Fitting a minibinder to a GCN5 family acetyltransferase

How does a small protein grip a surface that mixes oily side chains with charges of both signs? Burying hydrophobic groups is usually favorable, but polar groups that lose their water need new partners. That is the problem posed by this site on a GCN5 family acetyltransferase from Actinomycetes, formed mostly of helices and loops.

The target sequence is: MPKFRPLANNLETARLRMRPWTPADSTSIRRLWEERDPRALRRIDSDGRPTVEEFRTNIENQLAESALNGLELLAIETKHDGEFIGYCGLVVGNSTLDEPEIAYELFKHAHGNGYATEASRAVLSAAQDTGRTRLWATVRAWNLASFRVLEKVGFVDSGKVDPDPVRGDSVWMTWPALPSGHN

The starting design is a 72-residue minibinder: GPREKTFEQIKKALRDLIRMLDEGEGPKETAPFVKIFIEAMKKQIAKLPESEQKEAEELVEEVEEKVEELEQ

Modelled complex:
Amino acid sequence: MPKFRPLANNLETARLRMRPWTPADSTSIRRLWEERDPRALRRIDSDGRPTVEEFRTNIENQLAESALNGLELLAIETKHDGEFIGYCGLVVGNSTLDEPEIAYELFKHAHGNGYATEASRAVLSAAQDTGRTRLWATVRAWNLASFRVLEKVGFVDSGKVDPDPVRGDSVWMTWPALPSGHN
Amino acid sequence: GPREKTFEQIKKALRDLIRMLDEGEGPKETAPFVKIFIEAMKKQIAKLPESEQKEAEELVEEVEEKVEELEQ
């Protein structure tokens, strides 16, 4: 029997609908990568790769992985007009299947509306419904907005850092807070 | 989605999959998804430095053997 139930793949909030990726999202996801900070490891390169078709294949691969491990990144749409504004969900990342990482990314035009916080709270609640009691997030030290979002959701700085002088250190945040006796 | 895995992430994903299949958590209907995932991993492994490819390829071969057992 699996240790955890799959993450619910259809979530709803006051303003957002969250659904599984489809291969048709490839164009929108590629546009998210076009907005990424120059320091980001995974960007559209000087040859224009990954292409839209490569993203289509990558989505299909992620959907297969999600069917196997029960974790998903969910497309976020605003309810009022159905616009795709980004994604939020759970990945193994550099953590574990038992204590996965929360990840989100929104188009810049969707920033400043509280959408990332709203989506992340829904994913946290859904993660608890799987039976999980701890989540992580890795945030580049220069990404101040992501720290603020995750703090609003209830994540705290864990004190763990993966150094990266080229791309910026990755700071590990965790939910819930660690026991206070760890200092 | 479109996040390519590092060498360590590839190994972790393959080891987790092997454990799942060994523990009987991969019923026969999951075989098509395992095959899709493995083909994606092979493409990512081919992009690794040659010194890392052999270890990852051995894990892929182990998964492939277990998938064939599921399809018996």

None of these binders has been made or assayed, and every structure and binding effect is a prediction.

At the start, the binder's N-terminal loop sets Pro2 against target Ile29, Trp33 and Phe55. Binder Arg3 lies near target Arg42, and binder Lys5 pairs with target Glu65. From the binder's first helix, Gln9 hydrogen bonds to target Gly93 and Asn94, while its second helix lies along the target helix bearing Asn61, Ala64, Glu65, Ala67 and Leu68. Each variant below makes one substitution in the template, meaning the best design so far, and is compared with it.

1. What does A40V do in the binder's second helix? The variant is predicted to bind much more weakly. Binder Ala40 rests against target Asn61, and with valine there the complex has no reliable modelled arrangement. Valine is bulkier and less suited to a helix than alanine, so it may crowd a close approach between the two proteins. The template keeps Ala40.

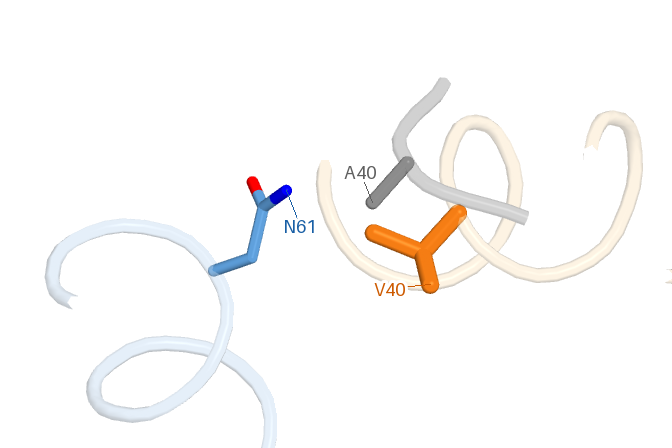
A40V is shown beside target Asn61, with the old side chain in gray, the new one in orange and the target residue in blue. The close-ups each come from a single predicted structure, whose polar contacts are dashed; a bond that most other predictions lack is treated as absent in the text.

2. How does E4T fare in the N-terminal loop? It is far inferior by the score and is dropped. Binder Glu4 only grazes target Arg42, yet the threonine variant cannot be placed on the target with confidence. So light a contact hardly explains the result, though the negative charge may help the loop sit near the arginine.

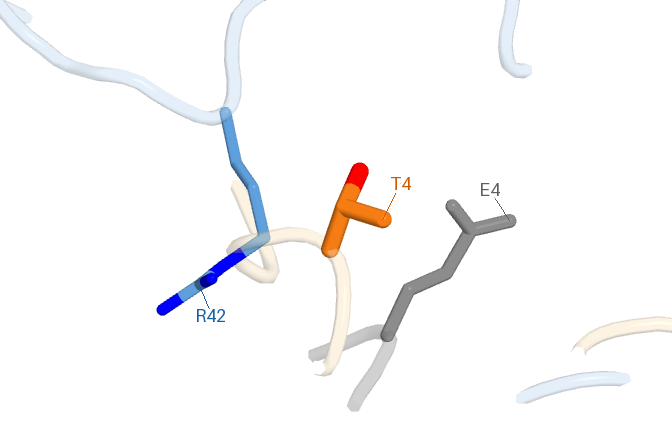
E4T is overlaid on the template's pose, next to target Arg42.

3. What follows from K5L, one residue along? Predicted binding is much weaker. Binder Lys5 forms a salt bridge with target Glu65, which leucine cannot make, and no convincing binding mode emerges. The likely cost is leaving an acidic group without its partner. Lys5 stays.

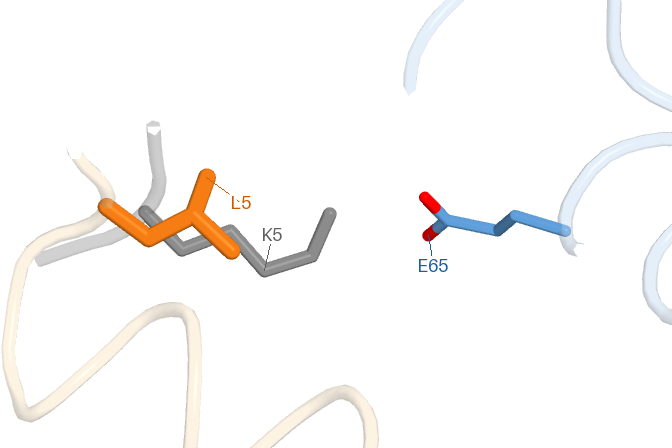
K5L is superimposed on the template's pose, with target Glu65 drawn.

4. And what of K5H at the same position? This variant is also far inferior by the score, and its placement is just as uncertain. Histidine is polar, but it is shorter than lysine and mostly uncharged at neutral pH. Together with leucine, it suggests that target Glu65 needs a positive charge on a long side chain. The template is still the starting design.

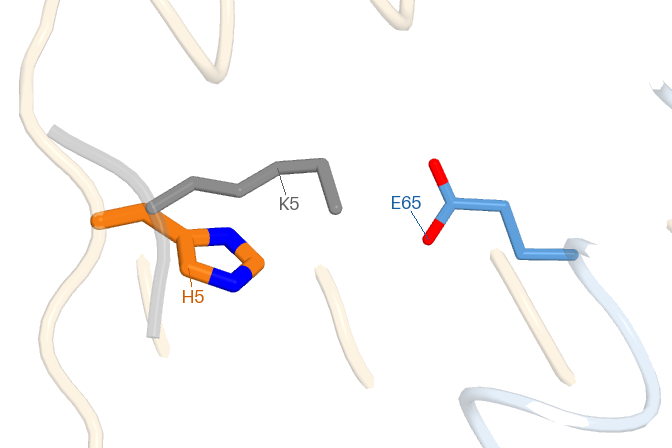
K5H is laid over the template's pose beside target Glu65.

5. How does T30K affect the second helix? The variant is predicted to bind more tightly. Binder Thr30 scarcely reaches target Leu68, whereas Lys30 lies against it. Lysine carries its charge at the end of a hydrocarbon chain, which probably serves here as a cover for the leucine. Although binder Pro2 loses contact with target Trp33, T30K enters the template.

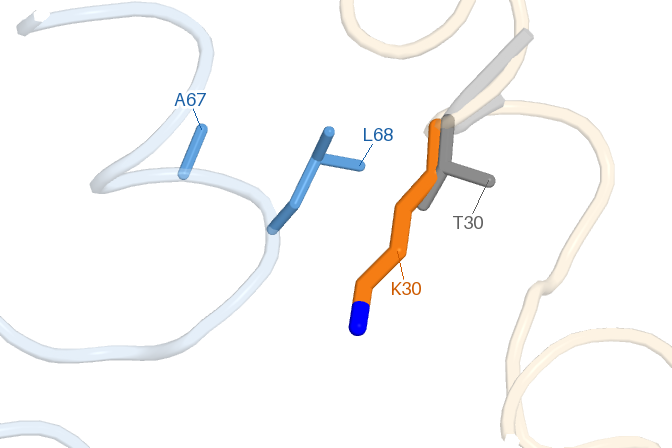
T30K is shown with target Ala67 and Leu68.

6. What happens with R3F in the N-terminal loop? It is far superior by the score. Binder Arg3 holds a positive charge close to another on target Arg42. Phe3 instead nestles among target Trp21, Ile29, Trp33, Phe55, Asn58 and Ile59, a largely hydrophobic group that suits an aromatic ring. Burial of the ring and relief of repulsion probably both contribute. Elsewhere, binder Lys12 trades a contact with target Thr96 for hydrogen bonds to the backbone of target Asn94 and Ser95, and binder Met20 meets target Leu68. The template becomes R3F+T30K.

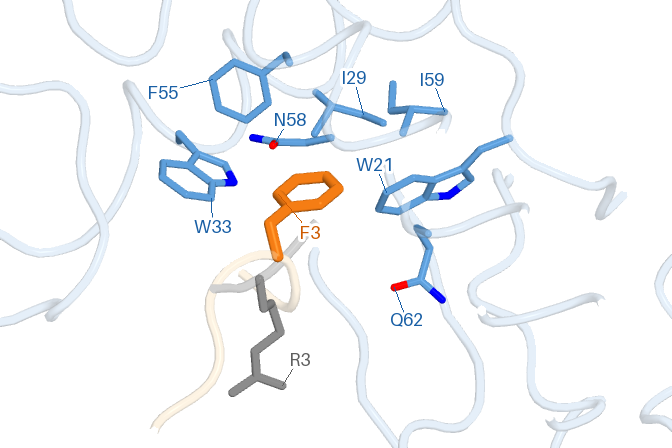
R3F is shown among target Trp21, Ile29, Trp33, Phe55, Asn58, Ile59 and Gln62.

7. What does A40F do in this template? The variant is predicted to bind far more weakly. Binder Phe40 touches target Asn61 as alanine does, but the N-terminal contacts change. Binder Phe3 loses target Trp21, Ile29 and Ile59, while binder Pro2 picks up target Trp33, Arg42 and Pro50. The larger side chain may shift the binder enough to partly unseat Phe3. With valine also disfavored, position 40 appears to have little room, and alanine remains.

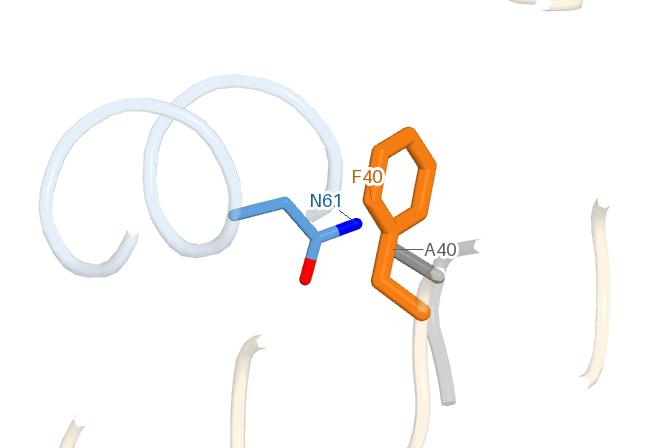
A40F is shown next to target Asn61.

8. How does T6Y compare with the template? It is far inferior by the score and is set aside. Binder Thr6 makes only glancing contact with target Arg42, and the tyrosine variant has no dependable position on the target. The contacts offer no clear reason, although a large ring might disturb the loop that carries Phe3 and Lys5.

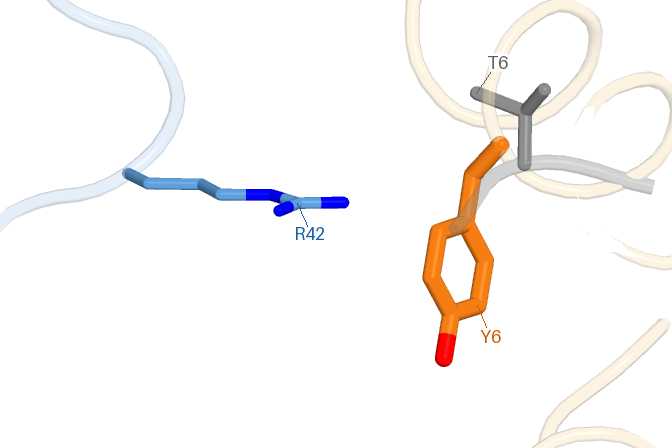
T6Y is overlaid on the template's pose near target Arg42.

9. What comes of K12E, a charge reversal in the first helix? Predicted binding is about the same. The hydrogen bonds from binder Lys12 to the backbone of target Asn94 and Ser95 disappear, and Glu12 finds no lasting partner. Binder Glu25 gains a contact with target Met1, while binder Phe3 loses one with target Ile29. The lysine's bonds may be worth little because water can satisfy the same groups. The template retains Lys12.

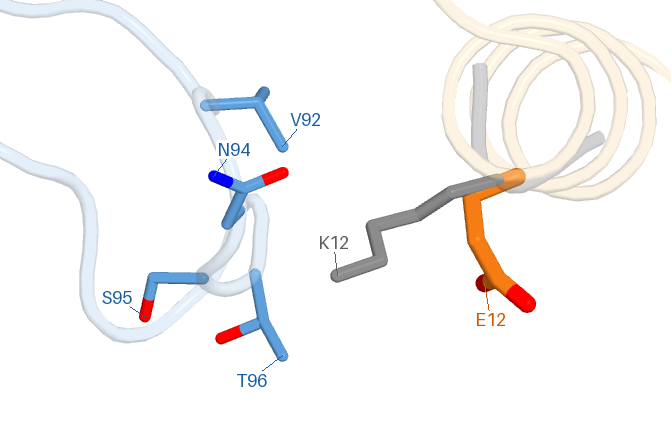
K12E is shown with target Val92, Asn94, Ser95 and Thr96.

10. What is the effect of G26I, in the loop between the first two helices? This variant is predicted to bind more tightly. Binder Gly26 has no side chain and no persistent contact, while Ile26 reaches target Leu68, plausibly burying more hydrophobic surface. Its neighbors adjust: binder Lys30 leaves Leu68 and hydrogen bonds to the backbone of target Ala67, and binder Met20 gains a contact with target Asn69. The template is now R3F+G26I+T30K.

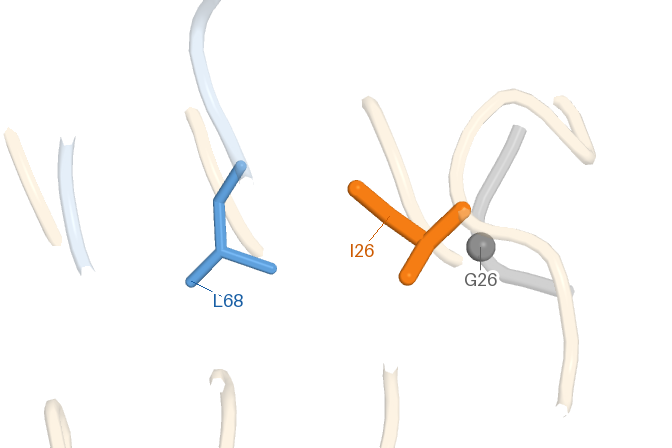
G26I is shown beside target Leu68.

11. How does the second helix respond to F37K? Binding is predicted to be much weaker. Binder Phe37 lies across target Glu65 and Leu68, and Lys37 still touches the leucine while forming a salt bridge with the glutamate. However, binder Phe3 loses target Trp21 and Ile29, and binder Pro2 moves from target Leu73 to Trp33, Arg42 and Pro50, a pattern resembling A40F. The ring may help seat the whole binder in a way that a new charge pair cannot. Phe37 stays.

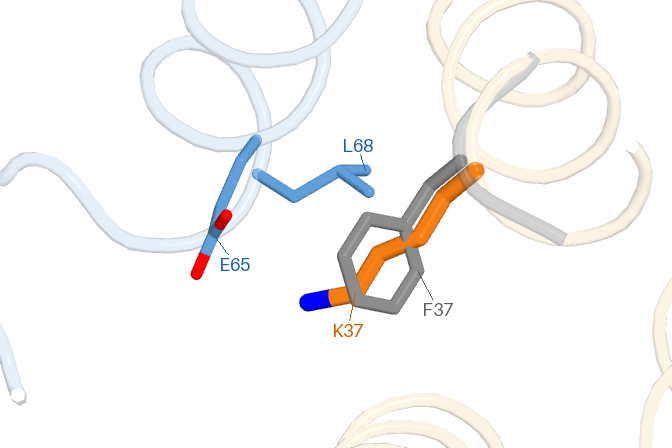
F37K is shown with target Glu65 and Leu68.

12. What about F33Y, one helical turn earlier? It is roughly level with the template by the score. Binder Tyr33 covers target Ala64, Ala67 and Leu68 just as Phe33 does. The added hydroxyl seems neither to find a partner nor to get in the way, and the substitution is not carried forward.

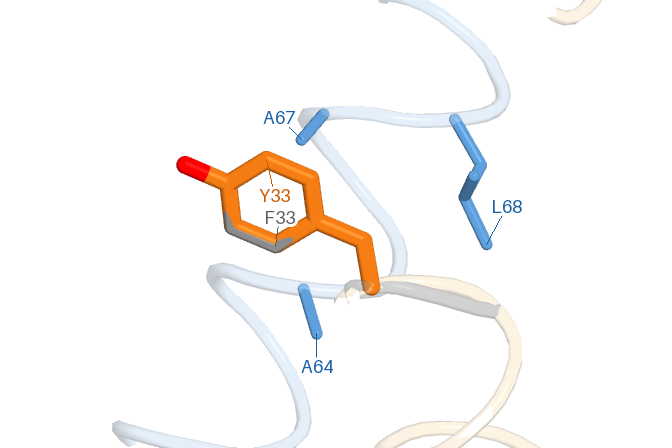
F33Y is shown against target Ala64, Ala67 and Leu68.

13. How does F33K fare at that position? Predicted binding hardly changes. Binder Lys33 keeps the contacts with target Ala64, Ala67 and Leu68, presumably through its hydrocarbon chain while its charge stays in water. The same exchange is costly at position 37, so neighboring phenylalanines need not matter equally. The template is unchanged.

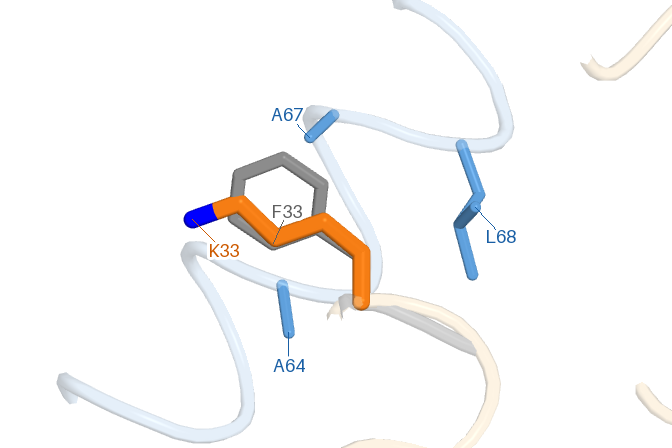
F33K is shown with target Ala64, Ala67 and Leu68.

14. What does F33I, with its branched side chain, give? The variant is again comparable by the score. Binder Ile33 also meets target Ala64, Ala67 and Leu68. Aromatic, charged and branched residues all serve, suggesting that this patch asks only for some nonpolar surface. Phe33 remains.

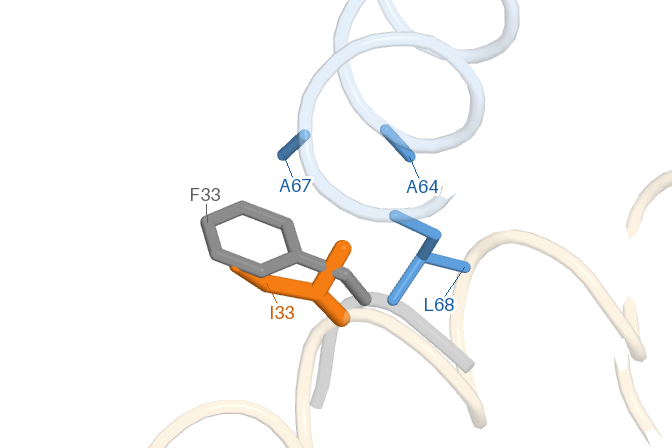
F33I is shown alongside target Ala64, Ala67 and Leu68.

15. What does A56L do in the third helix? The variant is predicted to bind about as tightly as the template. Neither alanine nor leucine at binder position 56 makes sustained contact with the target, which fits the result. Binder Gln9 gains a hydrogen bond to the backbone of target Gly93 without evident benefit, and Ala56 is kept.

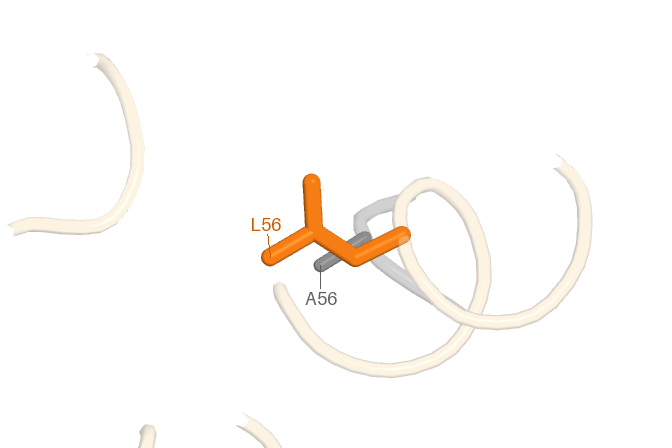
A56L is shown with no target residue near enough to draw.

16. How does G1D affect the binder's N-terminus? By the score, it makes little difference. Binder Gly1 only brushes target Arg42, whereas Asp1 lies against target Trp33 and Arg42 and forms salt bridges with Arg36 and Arg42. The bond from binder Gln9 to the backbone of target Gly93 appears here too. The cost of stripping water from the charges and ordering a flexible end may cancel these gains. The template keeps Gly1.

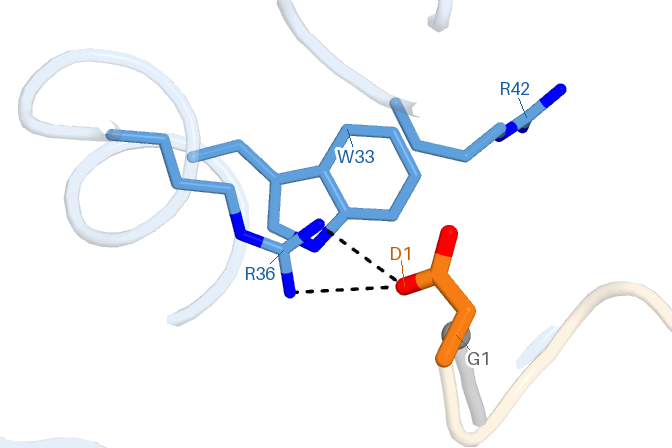
G1D is shown with target Trp33, Arg36 and Arg42.

17. What results from E23V in the first helix? Predicted binding is essentially unchanged. Binder Glu23 has a marginal contact with target Met1, Val23 has no regular partner, and binder Pro2 loses touch with target Leu73. Position 23 appears peripheral to the interface, and the substitution is not adopted.

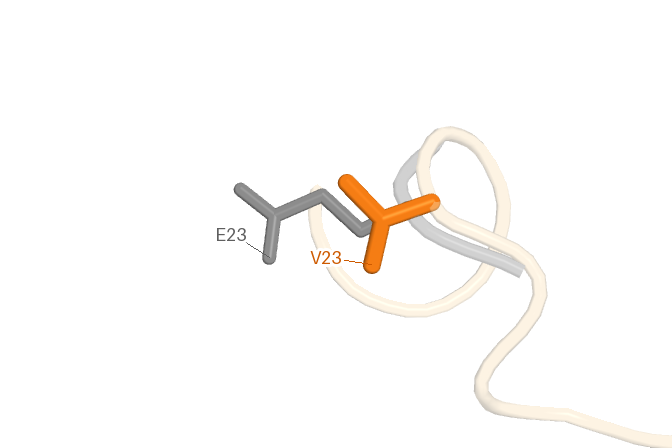
E23V is shown with no target residue close enough to appear.

The best design overall is R3F+G26I+T30K, which is predicted to bind far more tightly than the start.

Its sequence is: GPFEKTFEQIKKALRDLIRMLDEGEIPKEKAPFVKIFIEAMKKQIAKLPESEQKEAEELVEEVEEKVEELEQ

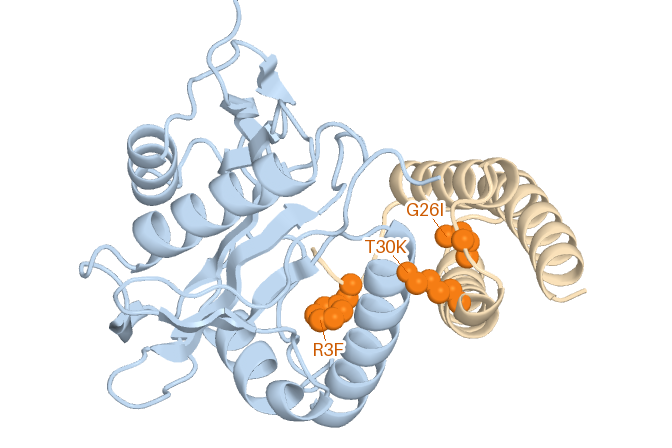
The final complex is shown with the target in pale blue, the binder in pale orange and the side chains that differ from the start as orange spheres.

What does this target want from a binder? In the binder's N-terminal loop, the predictions favor an aromatic ring at position 3, seated among target Trp21, Ile29, Trp33, Phe55 and Ile59, over a positive charge near target Arg42. They also favor keeping binder Glu4 and Thr6, with a long, positive side chain at position 5 to pair with target Glu65.

Along the target helix, the predictions favor surrounding Leu68 with the binder's hydrophobic Ile26, Val34 and Phe37. They prefer lysine to threonine at binder position 30, beside target Ala67, and a small residue at position 40, facing target Asn61. Binder position 33 accepts varied side chains with some nonpolar surface, and the substitutions tried at 1, 12, 23 and 56 matter little. The changes to avoid, by these predictions, are added bulk at binder positions 6 and 40, loss of the charges at 4 and 5, and trading the ring at 37 for a salt bridge.